Q: The target is TreP, with this sequence: MKFIKTIENLLTKAEQKGQAILNGRMNLGWGIFSDLQEKYAIEIDGNKLVMRHWGTQTIEIDLGMKEIVSYYGESNSDRDSLNTLVYCLGIAPNFRYLPSKDLFIYEN

The starting design is an 83-residue minibinder: QIVIPLRDRRFERRARIVEAQIRKFRREARRASGEEAALLILQIVRLRIYLARQRRRRRRRRRLAEELGLRPYDANGRWVLVN

Predicted complex (target, then binder):
Amino acid sequence: MKFIKTIENLLTKAEQKGQAILNGRMNLGWGIFSDLQEKYAIEIDGNKLVMRHWGTQTIEIDLGMKEIVSYYGESNSDRDSLNTLVYCLGIAPNFRYLPSKDLFIYEN
Amino acid sequence: QIVIPLRDRRFERRARIVEAQIRKFRREARRASGEEAALLILQIVRLRIYLARQRRRRRRRRRLAEELGLRPYDANGRWVLVN
């Protein structure tokens, strides 16, 4: 099961129920993991979709306009999750993460 | 209008998670033997290093955003200066 299926399942559940959550444990290094926490969440309210990663909102999308309203990322994982999400929604997966400059952008 | 950056909330959540883990290891260390207690104390030190690294990363990101004239958050998710 690849990451795209995980995002697709969250989307389907959020479309049906308004919210979907995947739990996980945060890797703290040295083989230490946190207790179970919310890892990913998708919430849909009318045309407004938001996604969270470890409890922090990483994107807001207007589903009617198919438009990214805002985004936030600081890692390769954020780039991958956001690109997967927007791809599933028919939006170009053009998020880029430039770790040397610590920049996270969406290329139009 | 300057939007309050969500990055402070992400760091606060990470810090709370790590502090909860440190408290758990301290409780276990009080109940453990000398060798086991020492290993748990090592794990506590490692988690404090993790927090320090996250604080340094946050400060570095802020300085970089200031050099580039970016906000940490805006409507398009770009870095900006926060007054």

A: All structures and binding changes discussed here are computed predictions, not experimental observations.

Q: The first step is Tyr73→Ile in the binder. Is predicted binding up, down or flat?

A: Flat. Position 73 lies in a binder loop, where neither tyrosine nor isoleucine keeps a steady contact with TreP, so the aromatic ring appears dispensable. The starting design remains the template, the best design so far, on which the next mutation is made.

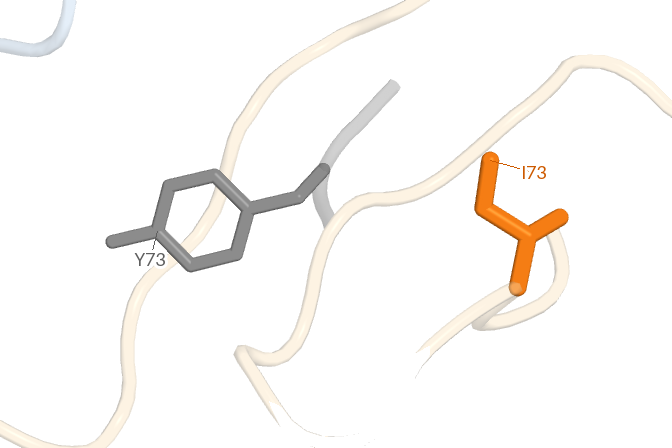
Tyr73→Ile, with the old binder overlaid on the new pose, the old side chain gray and the new one orange; target residues, otherwise blue, are too distant to appear. In every panel, a dashed line is a polar contact in that particular model; the text goes by what most predictions agree on, which may be fewer bonds.

Q: Does predicted binding rise after Arg13→Ala together with Ile49→Ser?

A: No, it falls. Arg13, in the binder's first helix, hydrogen-bonds to the backbone of target Trp54 and lies against that residue and Gly55. Alanine only grazes target Trp54 and Thr56. In the second helix, serine gives up Ile49's contact with target Trp30. The pose shifts, and binder Tyr50 leaves target Leu28. Shortening both side chains probably leaves less surface buried, though their effects cannot be separated. Neither mutation is kept.

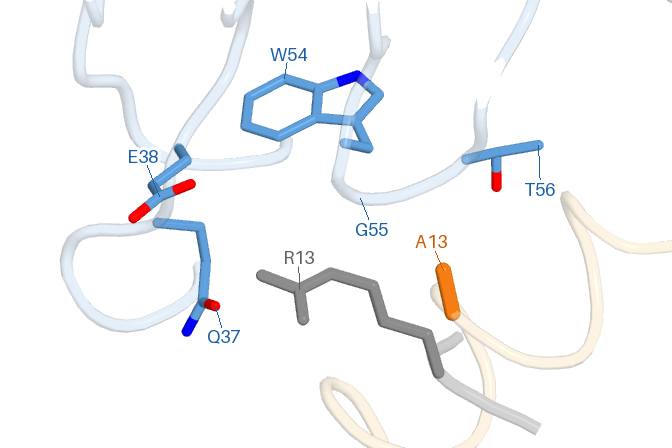
Arg13→Ala, with target Gln37, Glu38, Trp54, Gly55 and Thr56.

Q: Is modelled binding preserved, improved or reduced following Ile4→Tyr?

A: Improved, in the prediction. Neither side chain at this position in the binder's N-terminal loop makes a lasting contact with TreP, so the contacts do not explain the gain. Tyr4 becomes part of the template.

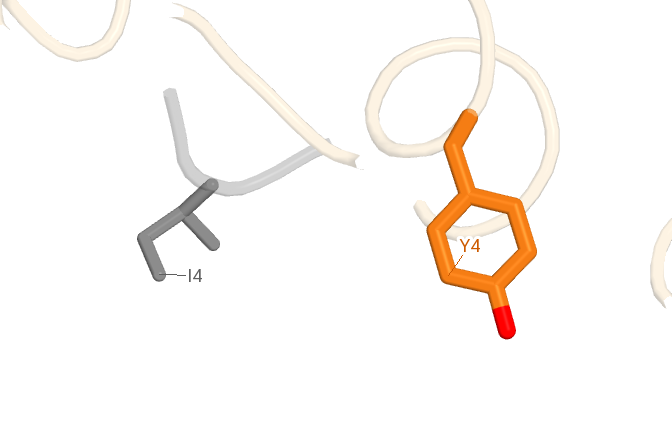
Ile4→Tyr, with the old binder overlaid on the new pose and no target residue near enough to show.

Q: Does pairing Arg7→Lys with Arg61→Leu improve computed binding?

A: No, it makes predicted binding far worse. Lysine at loop position 7 keeps the salt bridge to target Asp102 and also meets Glu74. Arg61, in the binder's second helix, forms salt bridges with both of those acids, whereas leucine hardly reaches Asp102. The pose shifts: binder Tyr4 and Pro5 gain contacts, while Leu6, Ile49 and Tyr50 lose theirs. Removing a positive charge beside an acidic patch is a plausible cause, although Arg61→Leu is not tested alone. The template stands.

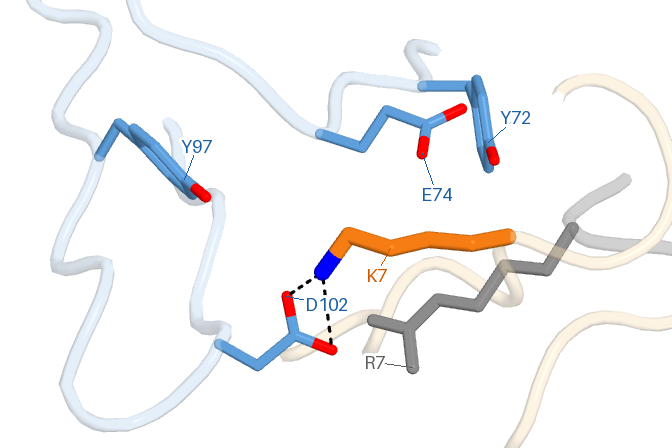
Arg7→Lys, with target Tyr72, Glu74, Tyr97 and Asp102.

Q: Is Arg13→Phe predicted to impair binding?

A: No, modelled binding is left intact. Phenylalanine cannot make arginine's hydrogen bond to the backbone of target Trp54, but it still covers Trp54 and Gly55 and also reaches target Met26. The added nonpolar contact may offset the lost bond. With no clear gain, the template keeps Arg13.

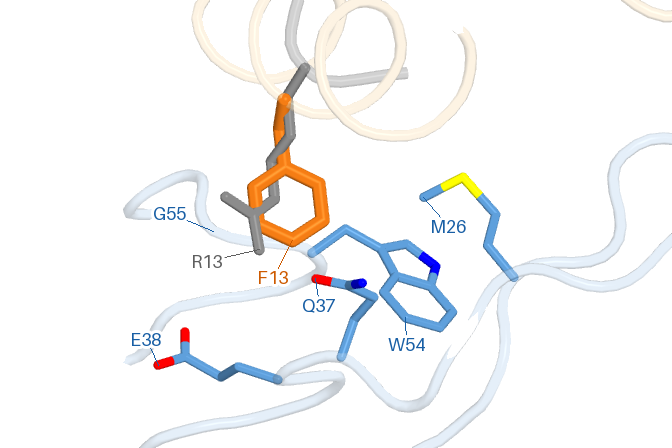
Arg13→Phe, with target Met26, Gln37, Glu38, Trp54 and Gly55.

Q: Would one expect a variant with Arg10→Tyr and Phe25→Leu to bind less well than the template?

A: Yes, the predicted binding is much weaker. Both positions are in the first helix. Binder Arg10 forms salt bridges with target Glu74 and Asp78, hydrogen-bonds to His53 and rests against Thr56, while binder Phe25 covers target Ile32. The variant cannot be placed reliably on TreP, so its contacts are unknown. An uncharged tyrosine probably cannot sustain arginine's network, but the smaller leucine may contribute too. Both mutations are dropped.

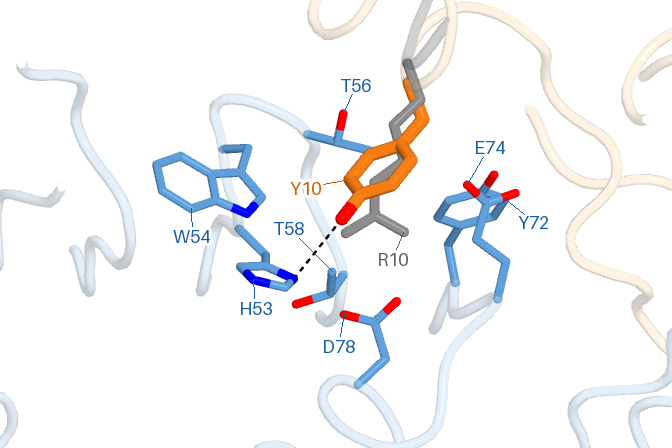
Arg10→Tyr, with target residues including His53, Thr56, Glu74 and Asp78.

Q: Up, down or flat: predicted binding after Leu6→Phe and Lys24→Arg?

A: Down. Leu6, in the binder's N-terminal loop, nestles against target Thr56 and Tyr72, and phenylalanine holds neither contact. In the first helix, arginine at 24 preserves lysine's salt bridge to target Asp35, and binder Arg14 gains one to target Glu74. The bulkier ring may fit poorly where leucine sits, though the pair leaves the cause uncertain. The template is unchanged.

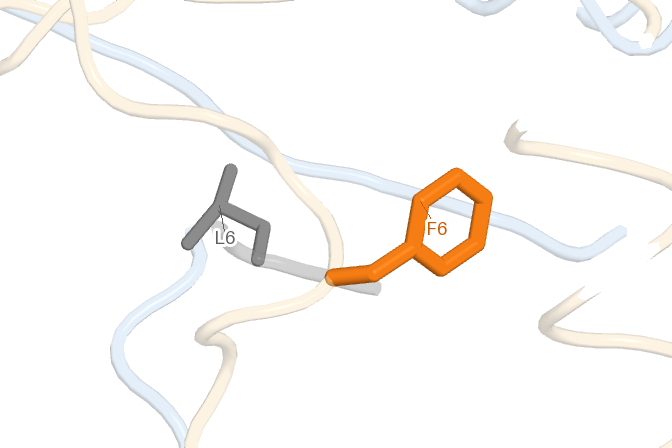
Leu6→Phe, with the old binder overlaid on the new pose and no target residue within drawing distance.

Q: Does modelled binding rise after Arg7→Asn and Gln21→Arg?

A: Yes, it is predicted to rise. Gln21, in the binder's first helix, only skims the target loop from Ile32 to Asp35. The longer, positive arginine hydrogen-bonds to that loop's Phe33 backbone and forms a salt bridge with Asp35. At binder position 7, asparagine trades the salt bridge to target Asp102 for contact with target Tyr72, including a backbone hydrogen bond.

The pose shifts, bringing binder Gln1 to target Tyr71 and binder Ile2 to target Ile105, while binder Leu6 and Arg61 lose some packing. Either mutation could drive the gain, and both enter the template.

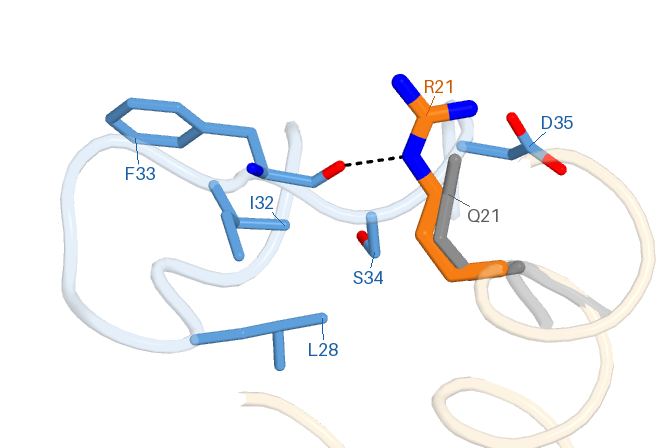
Gln21→Arg, with target Leu28, Ile32, Phe33, Ser34 and Asp35.

Q: Following Ile2→Thr, is predicted binding preserved, improved or reduced?

A: Preserved. Near the binder's N-terminus, Ile2 leans on target Ile105, while the smaller, more polar threonine only brushes it and Tyr71. Neighbouring loop contacts loosen, but binder Tyr50 gains packing against target Trp30, and binder Arg61 against target Asp102. These changes may cancel out. The template keeps Ile2.

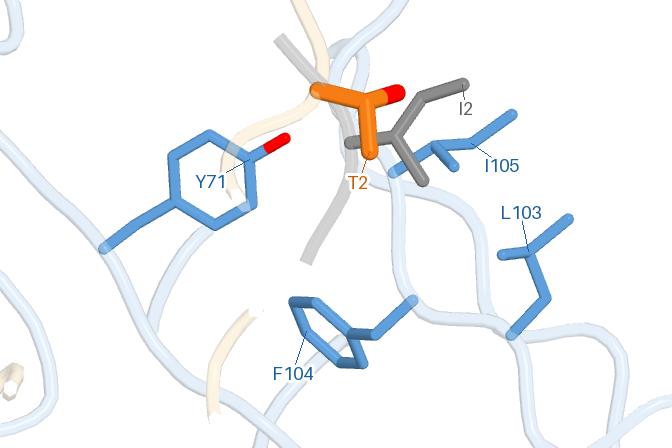
Ile2→Thr, with target Tyr71, Leu103, Phe104 and Ile105.

Q: Does Ile17→Val improve predicted binding?

A: No, it is computed to be roughly neutral. Ile17, in the binder's first helix, contacts target Gln37. Valine, a carbon smaller, scarcely reaches Gln37 or Ser34. Meanwhile binder Arg21 gains a hydrogen bond to the backbone of target Ser34, and binder Tyr50 meets target Trp30, perhaps compensating. The template stays as it is.

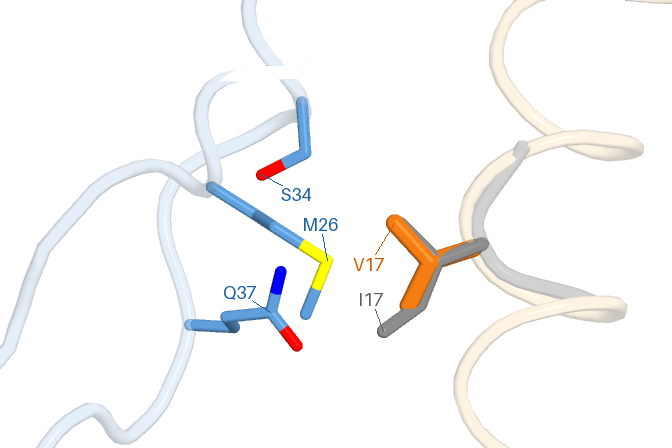
Ile17→Val, with target Met26, Ser34 and Gln37.

Q: Do Gln1→Met and Val3→Asn impair modelled binding?

A: No, predicted binding holds about level. Binder Met1 keeps glutamine's packing and backbone hydrogen bond with target Tyr71. Binder Asn3, like valine, lies against target Tyr71 and Tyr72 and pairs its backbone with Phe104. Reliance on main-chain bonds may explain the tolerance. Elsewhere, binder Arg61 loses its salt bridge to target Glu74. Neither mutation is adopted.

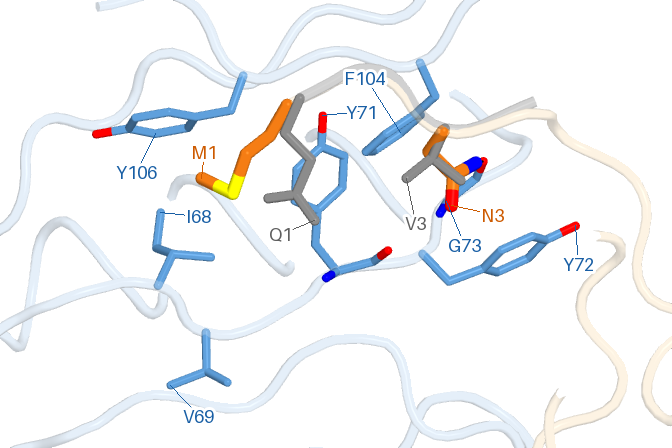
Val3→Asn and Gln1→Met, with target residues including Tyr71, Tyr72, Phe104 and Tyr106.

Q: Is a variant with Val3→Ile and Leu47→Phe expected to bind less well than the template?

A: Yes, its predicted binding is weaker. Binder Ile3 retains target Tyr71 but loses Tyr72 and the backbone pairing with Phe104. In the second helix, Phe47 keeps leucine's contacts with target Leu28 and Ile32 and adds Trp30. Contacts along the first helix also rearrange. The lost pairing or crowding by the larger ring may outweigh the added contact. Both mutations are discarded.

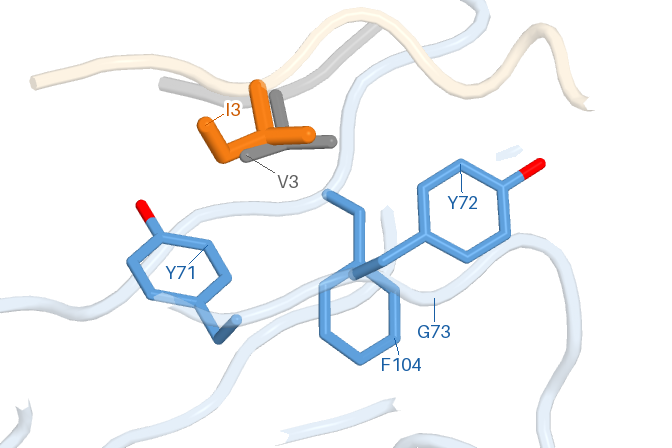
Val3→Ile, with target Tyr71, Tyr72, Gly73 and Phe104.

Q: After Pro5→Val and Arg13→Gln, is modelled binding up, down or flat?

A: Flat. Binder Pro5 sits against target Glu74 and Asp102, whereas valine only grazes Tyr72. Glutamine at 13 exchanges arginine's contacts with target Trp54 and Gly55 for one with Thr56. Binder Ile2 leaves target Ile105 and forms backbone hydrogen bonds with Val69 and Tyr71, suggesting that the N-terminal loop has another, comparable way to settle. The template is retained.

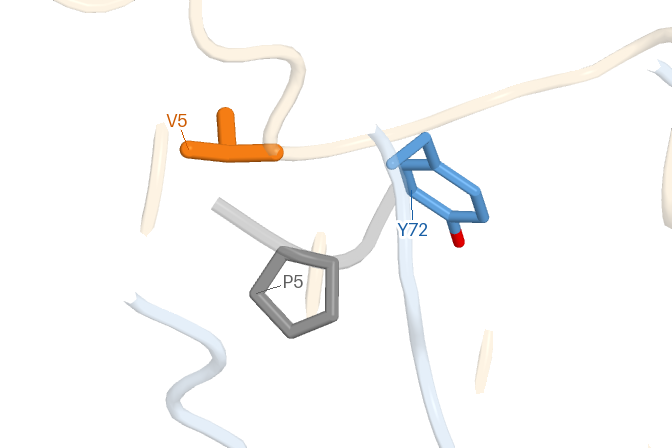
Pro5→Val beside target Tyr72, with the old binder overlaid on the new pose.

Q: Does predicted binding rise with Arg14→Lys and Asn76→Ser?

A: No, it stays flat. At position 14 in the first helix, lysine touches target Met26 as arginine does, plausibly because both have a long hydrocarbon stem. Binder Asn76, in a loop, has only a glancing contact with target Gln57, and serine has no stable one. Binder Arg61 loses its salt bridge to target Glu74 without evident cost. Neither mutation goes forward.

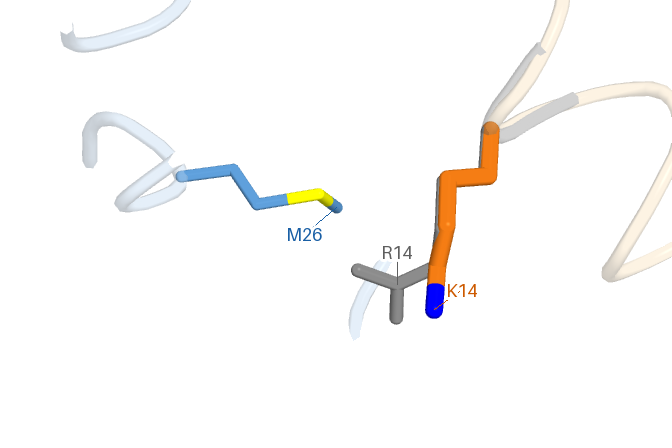
Arg14→Lys beside target Met26.

Q: Is computed binding preserved, improved or reduced by Pro5→His?

A: Preserved, according to the prediction. Histidine lies against target Tyr71 and Tyr72 instead of proline's partners, Glu74 and Asp102. The binder's first three residues each lose an interaction, while its Arg57 and Arg61 engage target Asp102 more closely. It looks like an even exchange, and the template keeps Pro5.

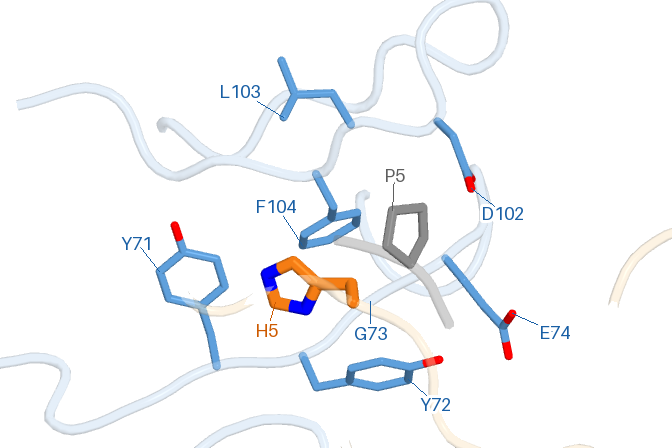
Pro5→His, with target residues including Tyr71, Tyr72, Glu74 and Asp102.

Q: Does combining Arg13→Phe with Ile17→Val improve modelled binding?

A: Yes, predicted binding improves. Binder Phe13 gives up the hydrogen bond to target Trp54 and spreads across Met26, Gln37, Trp54 and Gly55. One helical turn away, Val17 contacts target Leu28 and Ser34 as well as isoleucine's partner, Gln37. Binder Gln1 moves from target Tyr71 to pair with the Tyr106 backbone, and binder Arg10 gains a backbone hydrogen bond with target Thr56.

Each mutation is neutral alone, although Arg13→Phe is tested singly only on an earlier template. The smaller valine may let the ring and its helix settle more snugly. Both join the template.

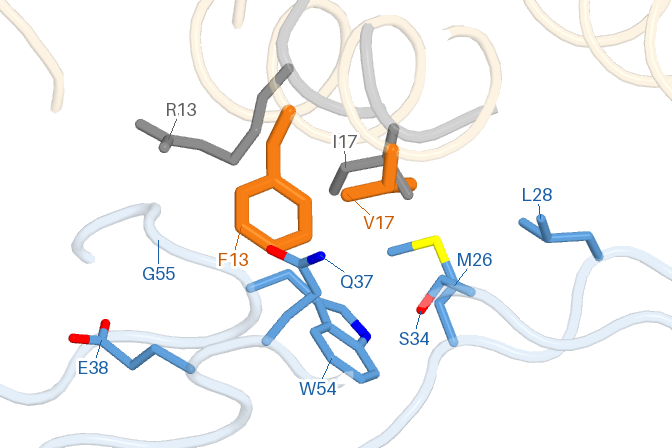
Arg13→Phe and Ile17→Val, with target residues including Met26, Leu28, Ser34, Gln37 and Trp54.

Q: Is Tyr50→Trp predicted to impair binding?

A: Yes, modelled binding is impaired. Tyr50, in the binder's second helix, rests on target Leu28. Tryptophan also reaches target Met26 and Trp30, while binder Arg21 loses its packing against target Ser34. The contacts do not readily explain the decline, though the larger ring may fit this hydrophobic patch less comfortably. Tyr50 stays.

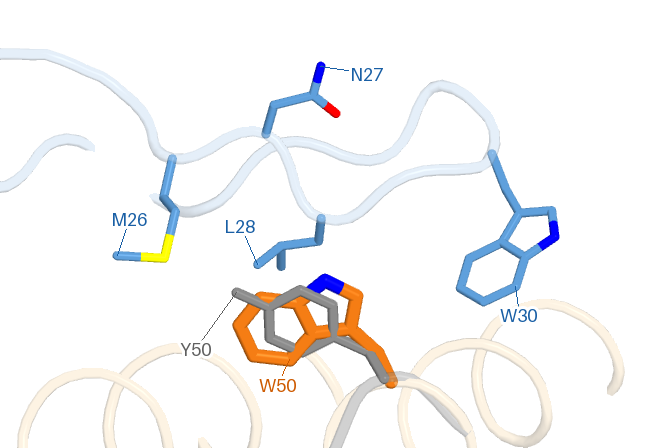
Tyr50→Trp, with target Met26, Asn27, Leu28 and Trp30.

Q: Would one expect Gln54→Leu with Arg78→Ile to bind less well than the template?

A: Yes, it is predicted to bind more weakly. Position 54, in the binder's second helix, has no steady target partner before or after. At loop position 78, isoleucine reaches target Tyr72, where arginine has no lasting contact. Binder Tyr4 and Pro5 gain contacts, but binder Gln1 and Arg10 lose their backbone hydrogen bonds with target Tyr106 and Thr56, respectively. The harm may therefore be indirect. Neither mutation is kept.

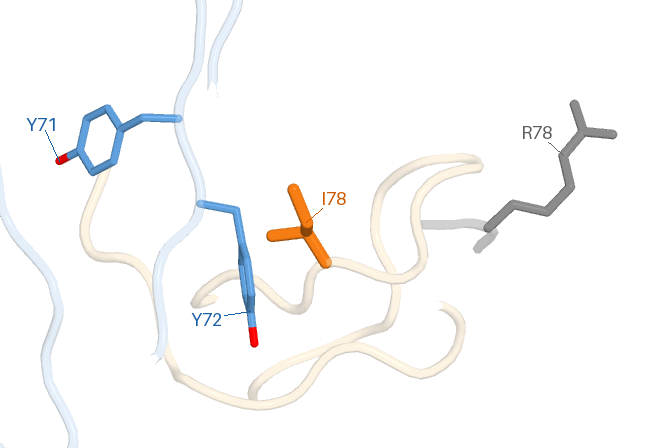
Arg78→Ile beside target Tyr72, with the old binder overlaid on the new pose.

Q: Which design is best overall?

A: The template carrying Ile4→Tyr, Arg7→Asn, Arg13→Phe, Ile17→Val and Gln21→Arg. It is predicted to bind far better than the starting design, with a confidently modelled interface. Its sequence is: QIVYPLNDRRFEFRARVVEARIRKFRREARRASGEEAALLILQIVRLRIYLARQRRRRRRRRRLAEELGLRPYDANGRWVLVN

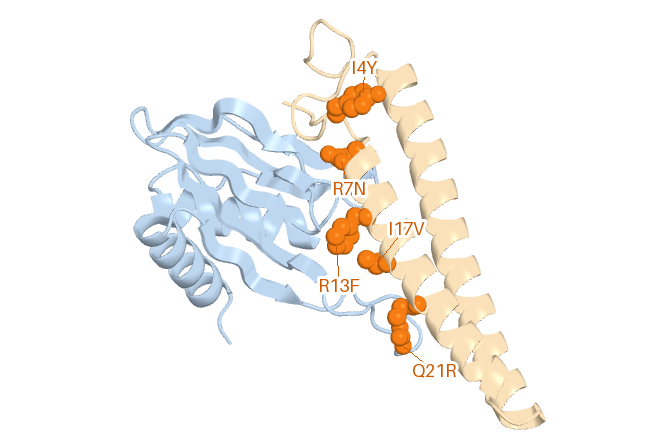
The whole final complex, with TreP pale blue, the binder pale orange and side chains that differ from the start as orange spheres.

Q: What does TreP want from a binder?

A: The predictions favor positive side chains facing its acidic residues. Binder Arg10 bridges target Glu74 and Asp78, and binder Arg14, Arg57, Arg60 and Arg61 line the target's Glu74 and Asp102 patch. Binder Arg21 and Lys24 meet target Asp35.

They also favor closely fitted nonpolar contacts: an aromatic ring at binder position 13 together with a small valine at 17, and binder Val18, Phe25, Leu47, Ile49 and Tyr50 over target Leu28, Trp30 and Ile32. The binder's N-terminus pairs its backbone with target Phe104 and Tyr106, and binder Asn7 lies against target Tyr72. Tyrosine at binder position 4 is favored for reasons that remain unclear.

The predictions disfavor variants that remove the charge at binder position 10 or 61, shrink 13 and 49 together, enlarge 6, 47 or 50, or make 54 and 78 hydrophobic. Only the effect at 50 is isolated, since the rest come from paired mutations. Touching more of TreP does not by itself improve predicted binding, and neighbouring mutations that are neutral separately can be worth combining.